# Minibinder design against UPF0235 protein RMCC_5128

Target, UPF0235 protein RMCC_5128 from Mycobacteriaceae: MSFLCRRCVAGVAELLRTAALDSAAVITVNVKPGSKKGPLVQTDADGALTIYVQERAVDGKANEAVIKLLAAHLGVPKTRLQLVSGAGARVKRFRVTP

Starting binder: SGRWWRRRFRRIRRRLRRLLRERGLYDEYREDFEEFMEELEEAFREIHEMLEYVRRNFGIQSRRQMREIINDAMDRMYEIIAEAIRSQ

Folding the sequences together gives this model.
């Protein structure tokens, strides 16, 4: 039995595609809390996102403001955004769920 | 465009071909190996096109993140196939 058979290549290709798509569903944003520029979403030439909010990090409301702006920017409901890292950090990562 | 990932893919393909030769398996598996790698290259073209579509239309990821995702997938491909060759 060939370990390089057609079913084997299809399986490897599907595994790699699924892993790549799962990774692509994660959005990284750079947050600037307490900024007079906010509310503002900027995209640089490489596609990286910076989100300015007037809410200060110490007030505990900056994350909610970020989620609202990000959802509007993507054109998705807030319920499709799940914070997966960076709750207390400027760099936050969100998963966009189906 | 897609030049950067094709160069890396060709480098990985050469490493795997060398491994098959070192194990004395290349003559036996030549046609299967080369077809297998051609189909995987097509899969990476599709992955790259899909990730680029997502990047442009949804702003979900930067170019650097896209490159990291594809490079990680290629490294995983190498690990899977190299282990399979060593297990022969």
């Amino acid at each position: 039995m060939s370990f390089l058979c057609r079913r084997c290549v299809a399986g490897v290709a599907e595994l790699l595609r699924t892993a790549a798509l799962d990774s692509a569903a994660v959005i990284t944003v750079n947050v600037k809390p307490g900024s007079k520029k906010g509310p503002l979403v900027q995209t640089d030439a490489d596609g990286a996102l910076t989100i300015y909010v007037q809410e200060r990090a110490v007030d505990g409301k900056a994350n909610e403001a970020v989620i609202k702006l990000l959802a509007a920017h993507l054109g998705v409901p807030k319920t499709r955004l799940q914070l997966v890292s960076g709750a207390g950090a400027r760099v936050k990562r969100f998963r966009v769920t189906p | 465009s897609g030049r950067w990932w094709r160069r890396r893919f060709r480098r990985i393909r050469r490493r795997l071909r060398r491994l098959l030769r070192e194990r004395g398996l290349y003559d036996e598996y030549r046609e299967d190996f080369e077809e297998f790698m051609e189909e995987l290259e097509e899969a990476f073209r599709e992955i790259h096109e899909m990730l680029e579509y997502v990047r442009r239309n949804f702003g979900i990821q930067s170019r650097r993140q896209m490159r990291e995702i594809i490079n990680d997938a290629m490294d995983r491909m190498y690990e899977i196939i190299a282990e399979a060759i060593r297990s022969q």

Nothing was measured in the lab, and all structures and effects on binding are computed predictions.

## Helix 2 and the adjoining loop

The first design added F33V and F58Y to the starting binder, the initial running best, and the modelled interaction got much weaker. In the binder's helix 2, Phe33 had rested on target Leu4 and Phe58 had grazed target Leu74. The variant could not be placed reliably, so lost aromatic cover over Leu4 was only a possible cause.

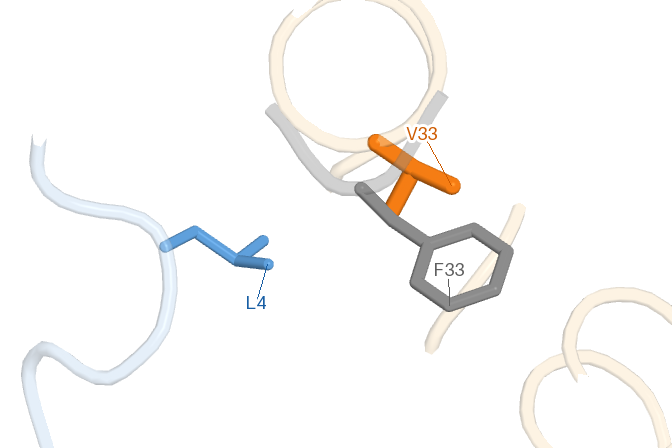
F33V beside target Leu4, with the old side chain gray, the new one orange and target residues blue. The close-ups each come from a single predicted structure, whose polar contacts are dashed; only those that persist from model to model count as bonds in the text.

Q61E with R64Y also weakened the modelled interaction sharply. The binder's loop residue Gln61 had lightly touched target Ala24, and Arg64 in helix 3 had brushed target Asp46. No dependable complex emerged. Removing a positive charge and adding a negative one near an aspartate may have been unfavorable.

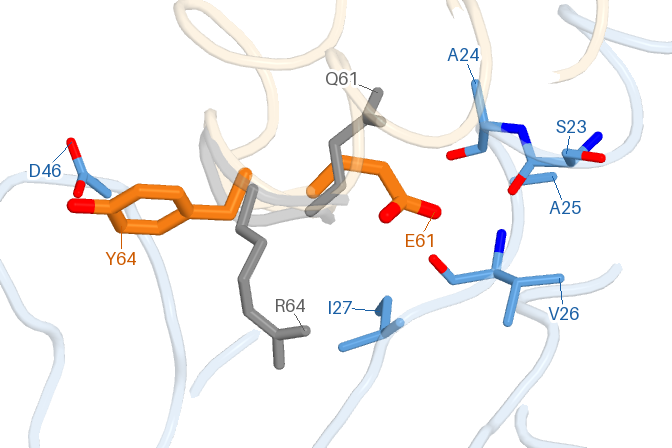
Q61E and R64Y with target Ser23 through Ile27 and Asp46.

With D32L and F33E, the modelled interaction got weaker. Leu32 kept Asp32's contact with target Leu4 but could not make its hydrogen bond to target Ser2. Glu33 hardly reached Leu4, and a carboxylate was probably a poor substitute for a ring against that nonpolar side chain.

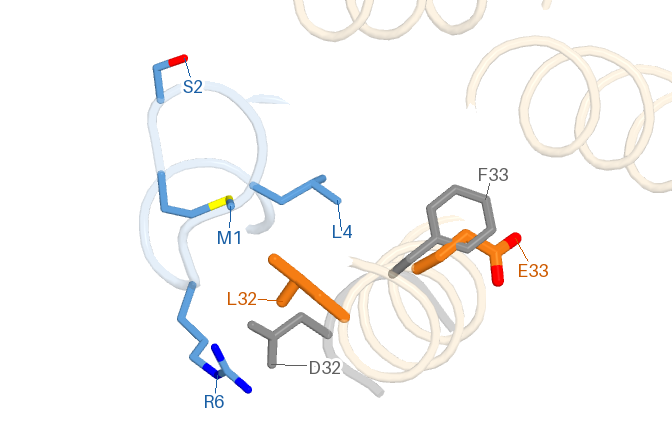
D32L and F33E with target Ser2, Leu4 and Arg6.

## The loop and helix 3

I60L and A73W left the modelled interaction far weaker. Binder Ile60 had lain against target Ile27, while Ala73 in helix 3 had just reached target Leu16. The variant's position was uncertain, though tryptophan may have been too bulky for a spot between helices.

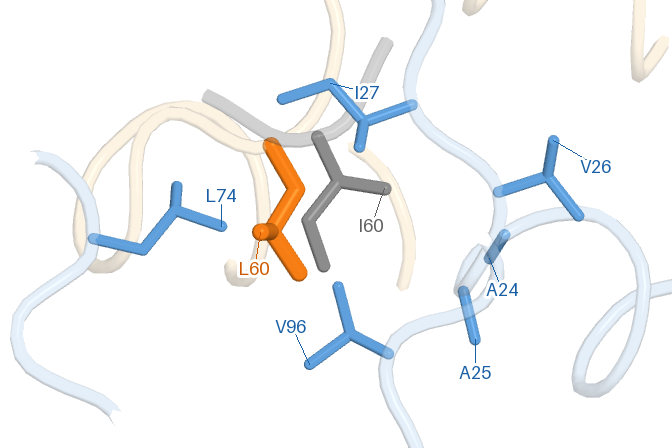
I60L with target Ile27, Leu74 and Val96.

A large drop in the modelled interaction followed I60K with I85T. The binder's two isoleucines had covered target Ile27 and Phe3, respectively, at opposite ends of the interface. No reliable arrangement was found, plausibly because both nonpolar contacts had been handed to more polar residues.

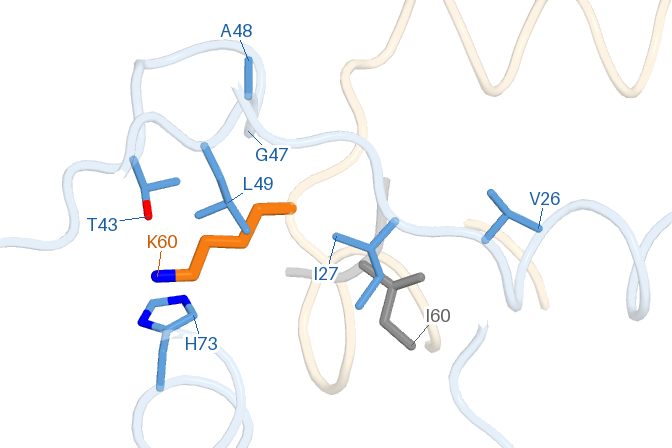
I60K, laid onto the earlier design's pose, near target Val26, Ile27 and Leu49.

R76N and M77G left the modelled interaction about the same. Both long side chains had leaned on target Leu16, which their replacements only skimmed. Binder Leu40 also lost target Val12 and Ala13, while binder Ser62 gained target Ala48. The contacts did not explain this tolerance, and the mutations were not kept.

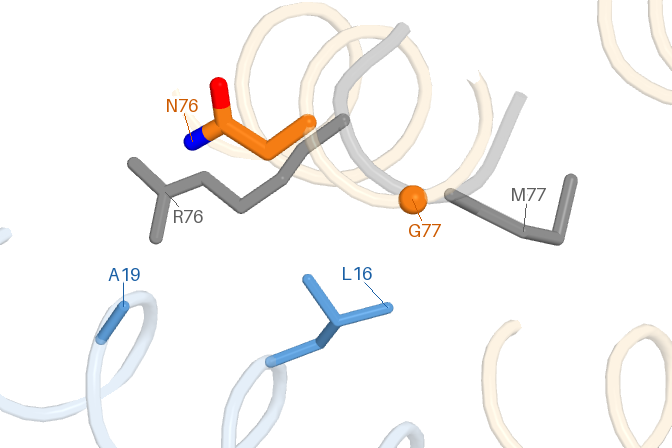
R76N and M77G with target Leu16 and Ala19.

## The two ends of the interface

D32V with A84M made no real difference to the modelled interaction. Val32 stayed against target Leu4 but lacked the hydrogen bond to target Ser2. Met84 kept alanine's contact with target Phe3 and extended to target Cys8. The gain may have offset the loss, or neither mattered much. The starting binder remained the running best.

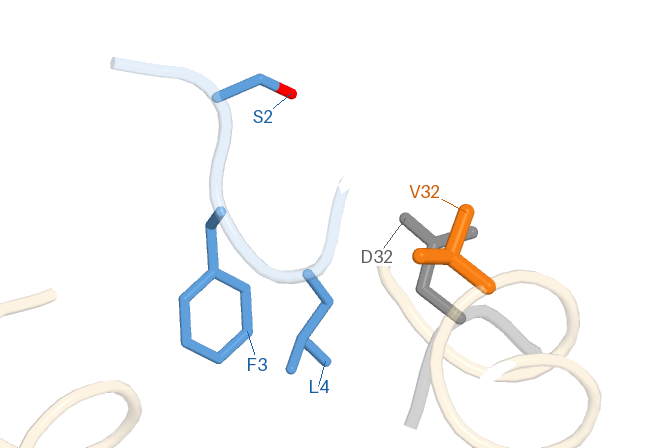
D32V with target Ser2, Phe3 and Leu4.

The modelled interaction got much weaker with L20E and L51A. Binder Leu20, in helix 1, had only grazed target Phe3, and Leu51, in helix 2, had grazed target Ala20 and Ala24. Such light contacts did not explain why the variant had no clear placement. The leucines may have supported the binder's own fold.

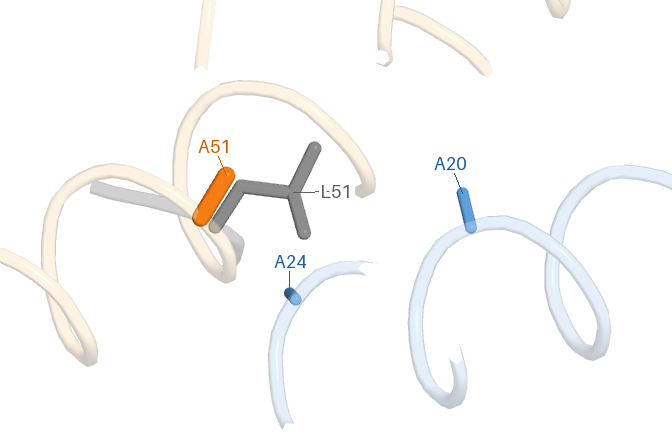
L51A with target Ala20 and Ala24.

Combining S62K and Q88I greatly weakened the modelled interaction. Binder Ser62 had nestled against target Gly47, and the terminal Gln88 had touched target Phe3. The complex was too uncertain to inspect, but lysine may have been too long for such a close approach to the target's backbone.

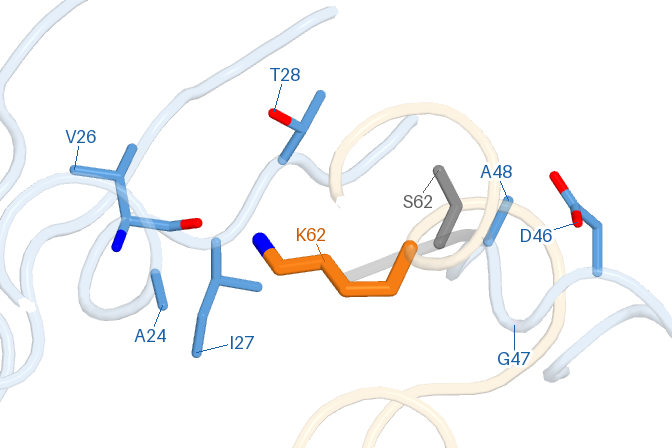
S62K, laid onto the earlier design's pose, near target Asp46, Gly47 and Ala48.

F33S and R63Y produced a far weaker modelled interaction, with no trustworthy placement. Serine offered little to replace Phe33's cover over target Leu4. Binder Arg63 had hydrogen-bonded to target Asp46 backbone to backbone, which tyrosine could also do in principle, so any cost there probably came from charge or shape.

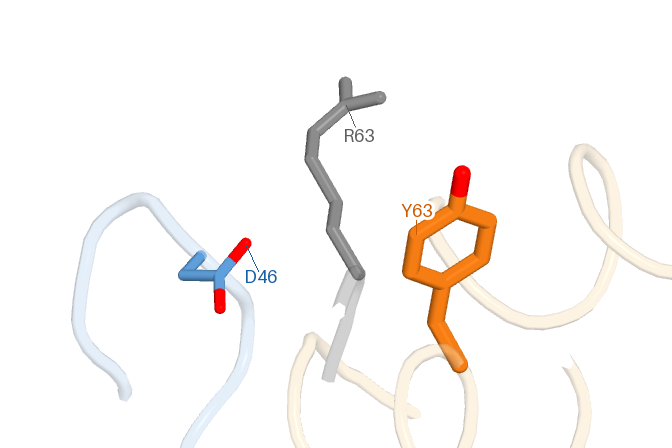
R63Y, laid onto the earlier design's pose, beside target Asp46.

## The loop and the central helices

I60Y with A73T made the modelled interaction much stronger, and this design became the running best. Tyr60 kept the contact with target Ile27 and added target Leu74 and Val96, its ring apparently spanning a nonpolar patch that isoleucine only partly covered. Thr73 settled against target Leu16, which alanine had scarcely reached.

Elsewhere, binder Leu51 met target Ala20, binder Ser62 met target Ala48, and binder Arg64 gained a backbone hydrogen bond to target Asp46. The interface seemed to close more snugly, though neither mutation could be credited alone.

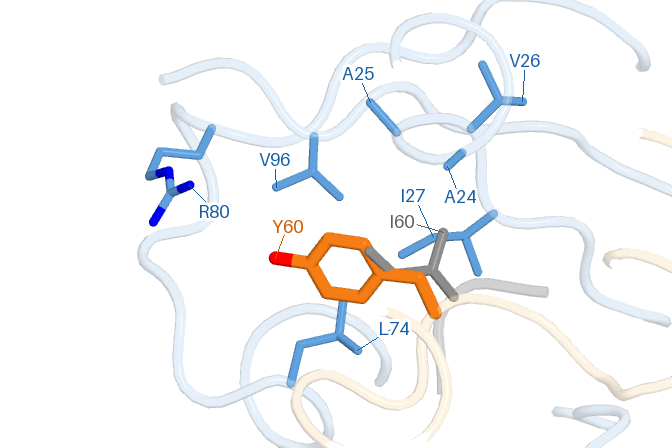
I60Y with target Ile27, Leu74, Arg80 and Val96.

Adding Q65K and T73V to that design weakened the modelled interaction. At the binder's position 65, a faint contact with target Thr28 gave way to equally faint ones with target Ser23 and Val26. Val73 held target Leu16 and added target Ala20, but binder Tyr60 lost target Val96. A small shift may have unseated the ring.

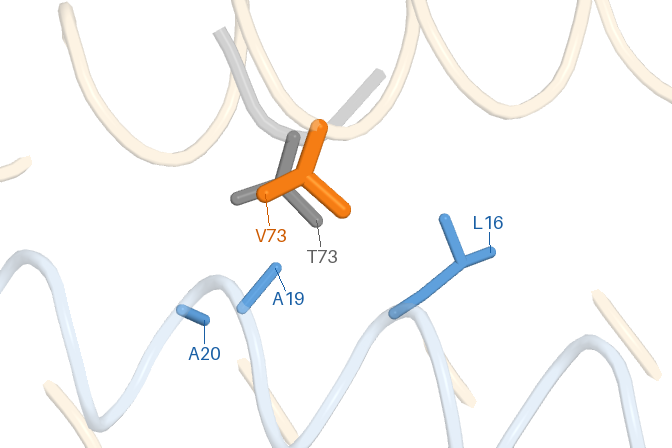
T73V with target Leu16, Ala19 and Ala20.

After A43Y and S62H, the modelled interaction fell steeply. Binder Ala43 had sat just within reach of target Ala13, and Ser62 had fitted against target Asp46, Gly47 and Ala48. The variant had no dependable position. Both mutations replaced a small side chain with a ring, so crowding was a reasonable guess.

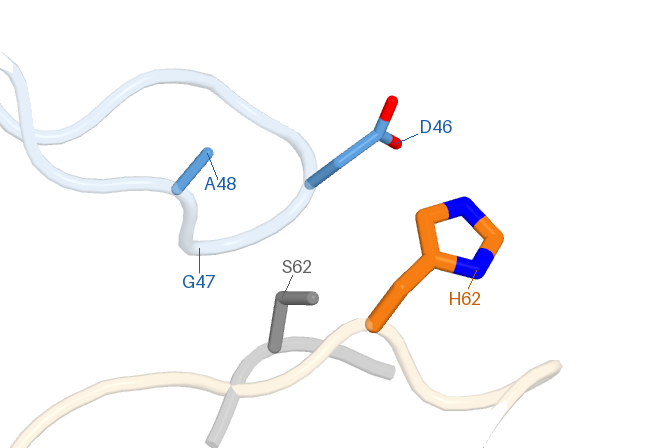
S62H with target Asp46, Gly47 and Ala48.

Y60W with M77I gave a much weaker modelled interaction, and the complex could not be predicted reliably. Tryptophan may have overfilled Tyr60's site among target Ile27, Leu74 and Val96. Alternatively, branched isoleucine may have fitted poorly where flexible Met77 had met target Leu16, although glycine had been tolerated there in an earlier pair.

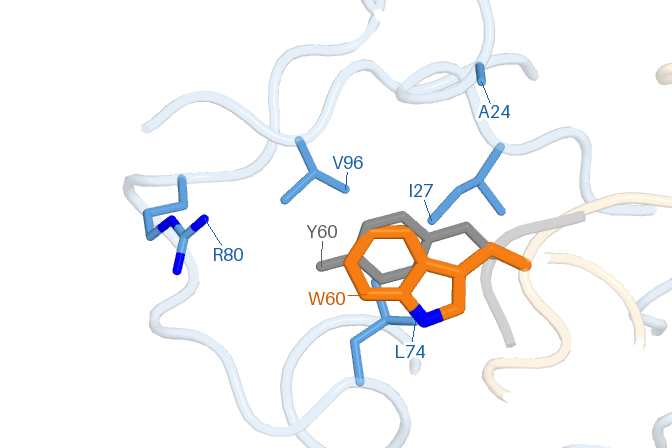
Y60W with target Ile27, Leu74, Arg80 and Val96.

## From helix 2 to the start of helix 3

The modelled interaction got stronger with F36A and V54I, and both were carried into the running best. Phe36 had touched target Leu4, Cys8 and Val9, whereas Ala36 kept only Val9. Ile54 brushed target Leu21 and Ala24, where valine had made no lasting contact. Binder Glu35 formed a salt bridge with target Arg6, while binder Leu40 lost target Val12 and binder Leu51 lost target Ala20. Removing the ring may have let helix 2 settle differently, but the contacts gave no clear reason for the gain.

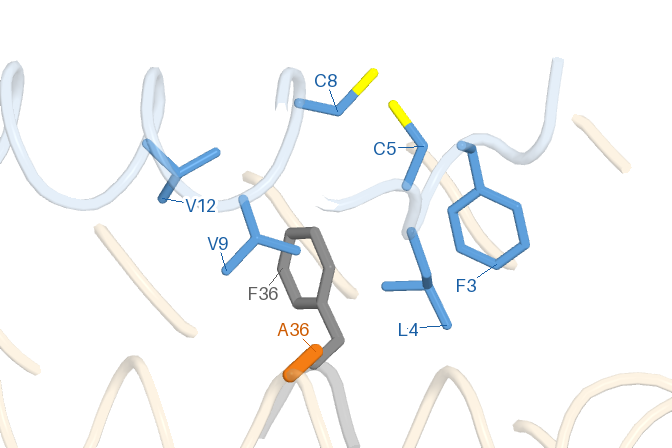
F36A with target Leu4, Cys8, Val9 and Val12.

E39K and R64S left the modelled interaction essentially unchanged and were not kept. Lys39 touched target Val9 more lightly than glutamate had. Ser64 retained the backbone hydrogen bond to target Asp46 and added one through its side chain, and binder Ser62 also bonded to Asp46. Binder Gln61 lost contact with target Ala24, so gains and losses may have cancelled.

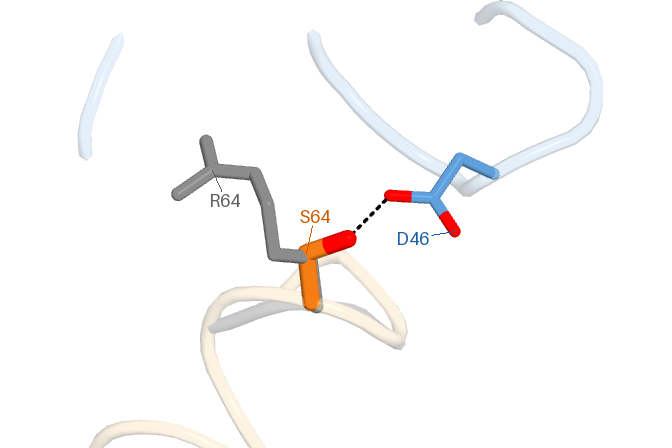
R64S beside target Asp46.

M50I and Q65E strengthened the modelled interaction and gave a new running best. Ile50 only skimmed target Leu21, on which methionine had rested. Glu65 stayed near target Thr28 but lacked the hydrogen bond that glutamine had by then formed. Both contacts loosened, so they did not account for the result.

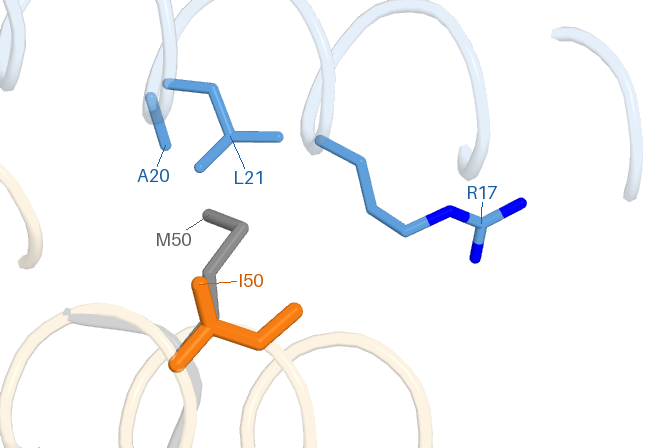
M50I with target Arg17, Ala20 and Leu21.

With Y60K and R64N, the modelled interaction became far weaker. Lys60 merely grazed target Ala24 and Ile27, leaving target Leu74 and Val96, and Asn64 lost the backbone hydrogen bond to target Asp46. Binder Ser62 slipped off target Gly47 and Ala48, and binder Ile47 off target Leu16, although binder Glu65 bonded to target Thr28. A flexible, charged side chain probably could not anchor the loop as the ring had.

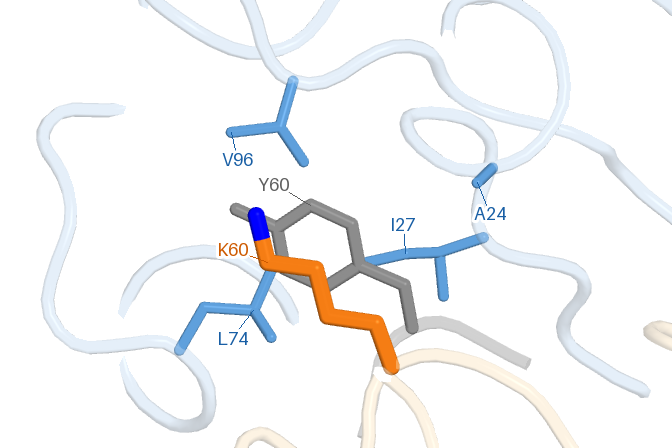
Y60K with target Ala24, Ile27, Leu74 and Val96.

F33H and Y60E weakened the modelled interaction severely, leaving no credible placement. Histidine put a more polar ring where Phe33 had met target Leu4. Glutamate put a charge where Tyr60 had covered target Ile27, Leu74 and Val96. Either mismatch could have been responsible.

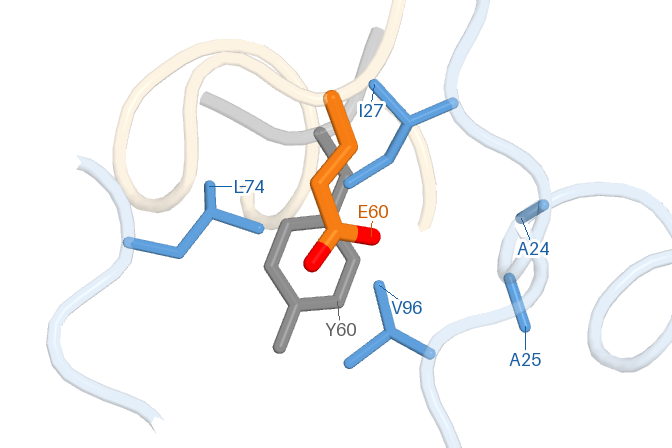
Y60E with target Ile27, Leu74 and Val96.

## The interface as a whole

The best design carried F36A, M50I, V54I, I60Y, Q65E and A73T. Its complex was predicted with confidence, and its modelled interaction was far stronger than that of the starting binder.

Final binder: SGRWWRRRFRRIRRRLRRLLRERGLYDEYREDFEEAMEELEEAFREIHEILEYIRRNFGYQSRREMREIINDTMDRMYEIIAEAIRSQ

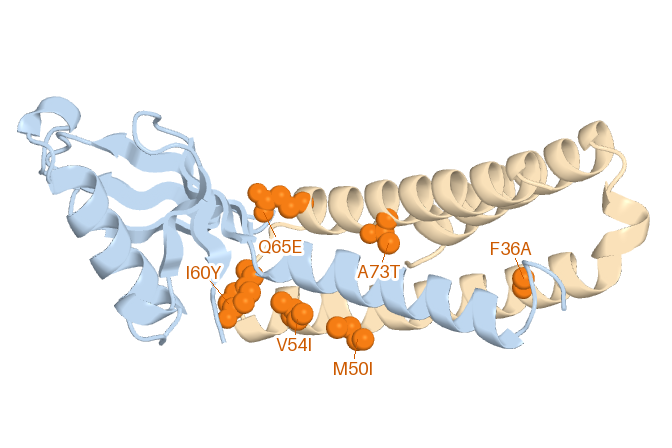
The final complex, with the target pale blue, the binder pale orange and side chains that differ from the start as orange spheres.

Mutations always came in pairs, so preferences at single positions were inferred. The predictions favored tyrosine at binder position 60, across target Ile27, Leu74 and Val96. Designs with leucine, tryptophan, lysine or glutamate there all fared much worse. Nearby, they favored a small serine at binder position 62 against the target's Asp46 to Ala48 loop, with binder residues 63 and 64 making backbone hydrogen bonds to Asp46.

In the middle, target Leu16 was surrounded by binder Phe44, Ile47, Thr73, Arg76 and Met77, and binder Ile69 lay against target Ala20, Ser23 and Ala24. The predictions favored modest size at binder position 73, with threonine in the best design, and tolerated smaller residues at 76 and 77.

At the target's N-terminus, they favored keeping binder Phe33 on Leu4, since every design that replaced it had a weaker modelled interaction. Binder Tyr29, Ala84, Ile85 and Gln88 enclosed target Phe3, while alanine sufficed at binder position 36.

Overall, the predictions favored well-fitted nonpolar contact over extra bulk or additional side-chain hydrogen bonds. They argued against charge at binder positions 33 and 60, and against large side chains at 43, 62 and 73.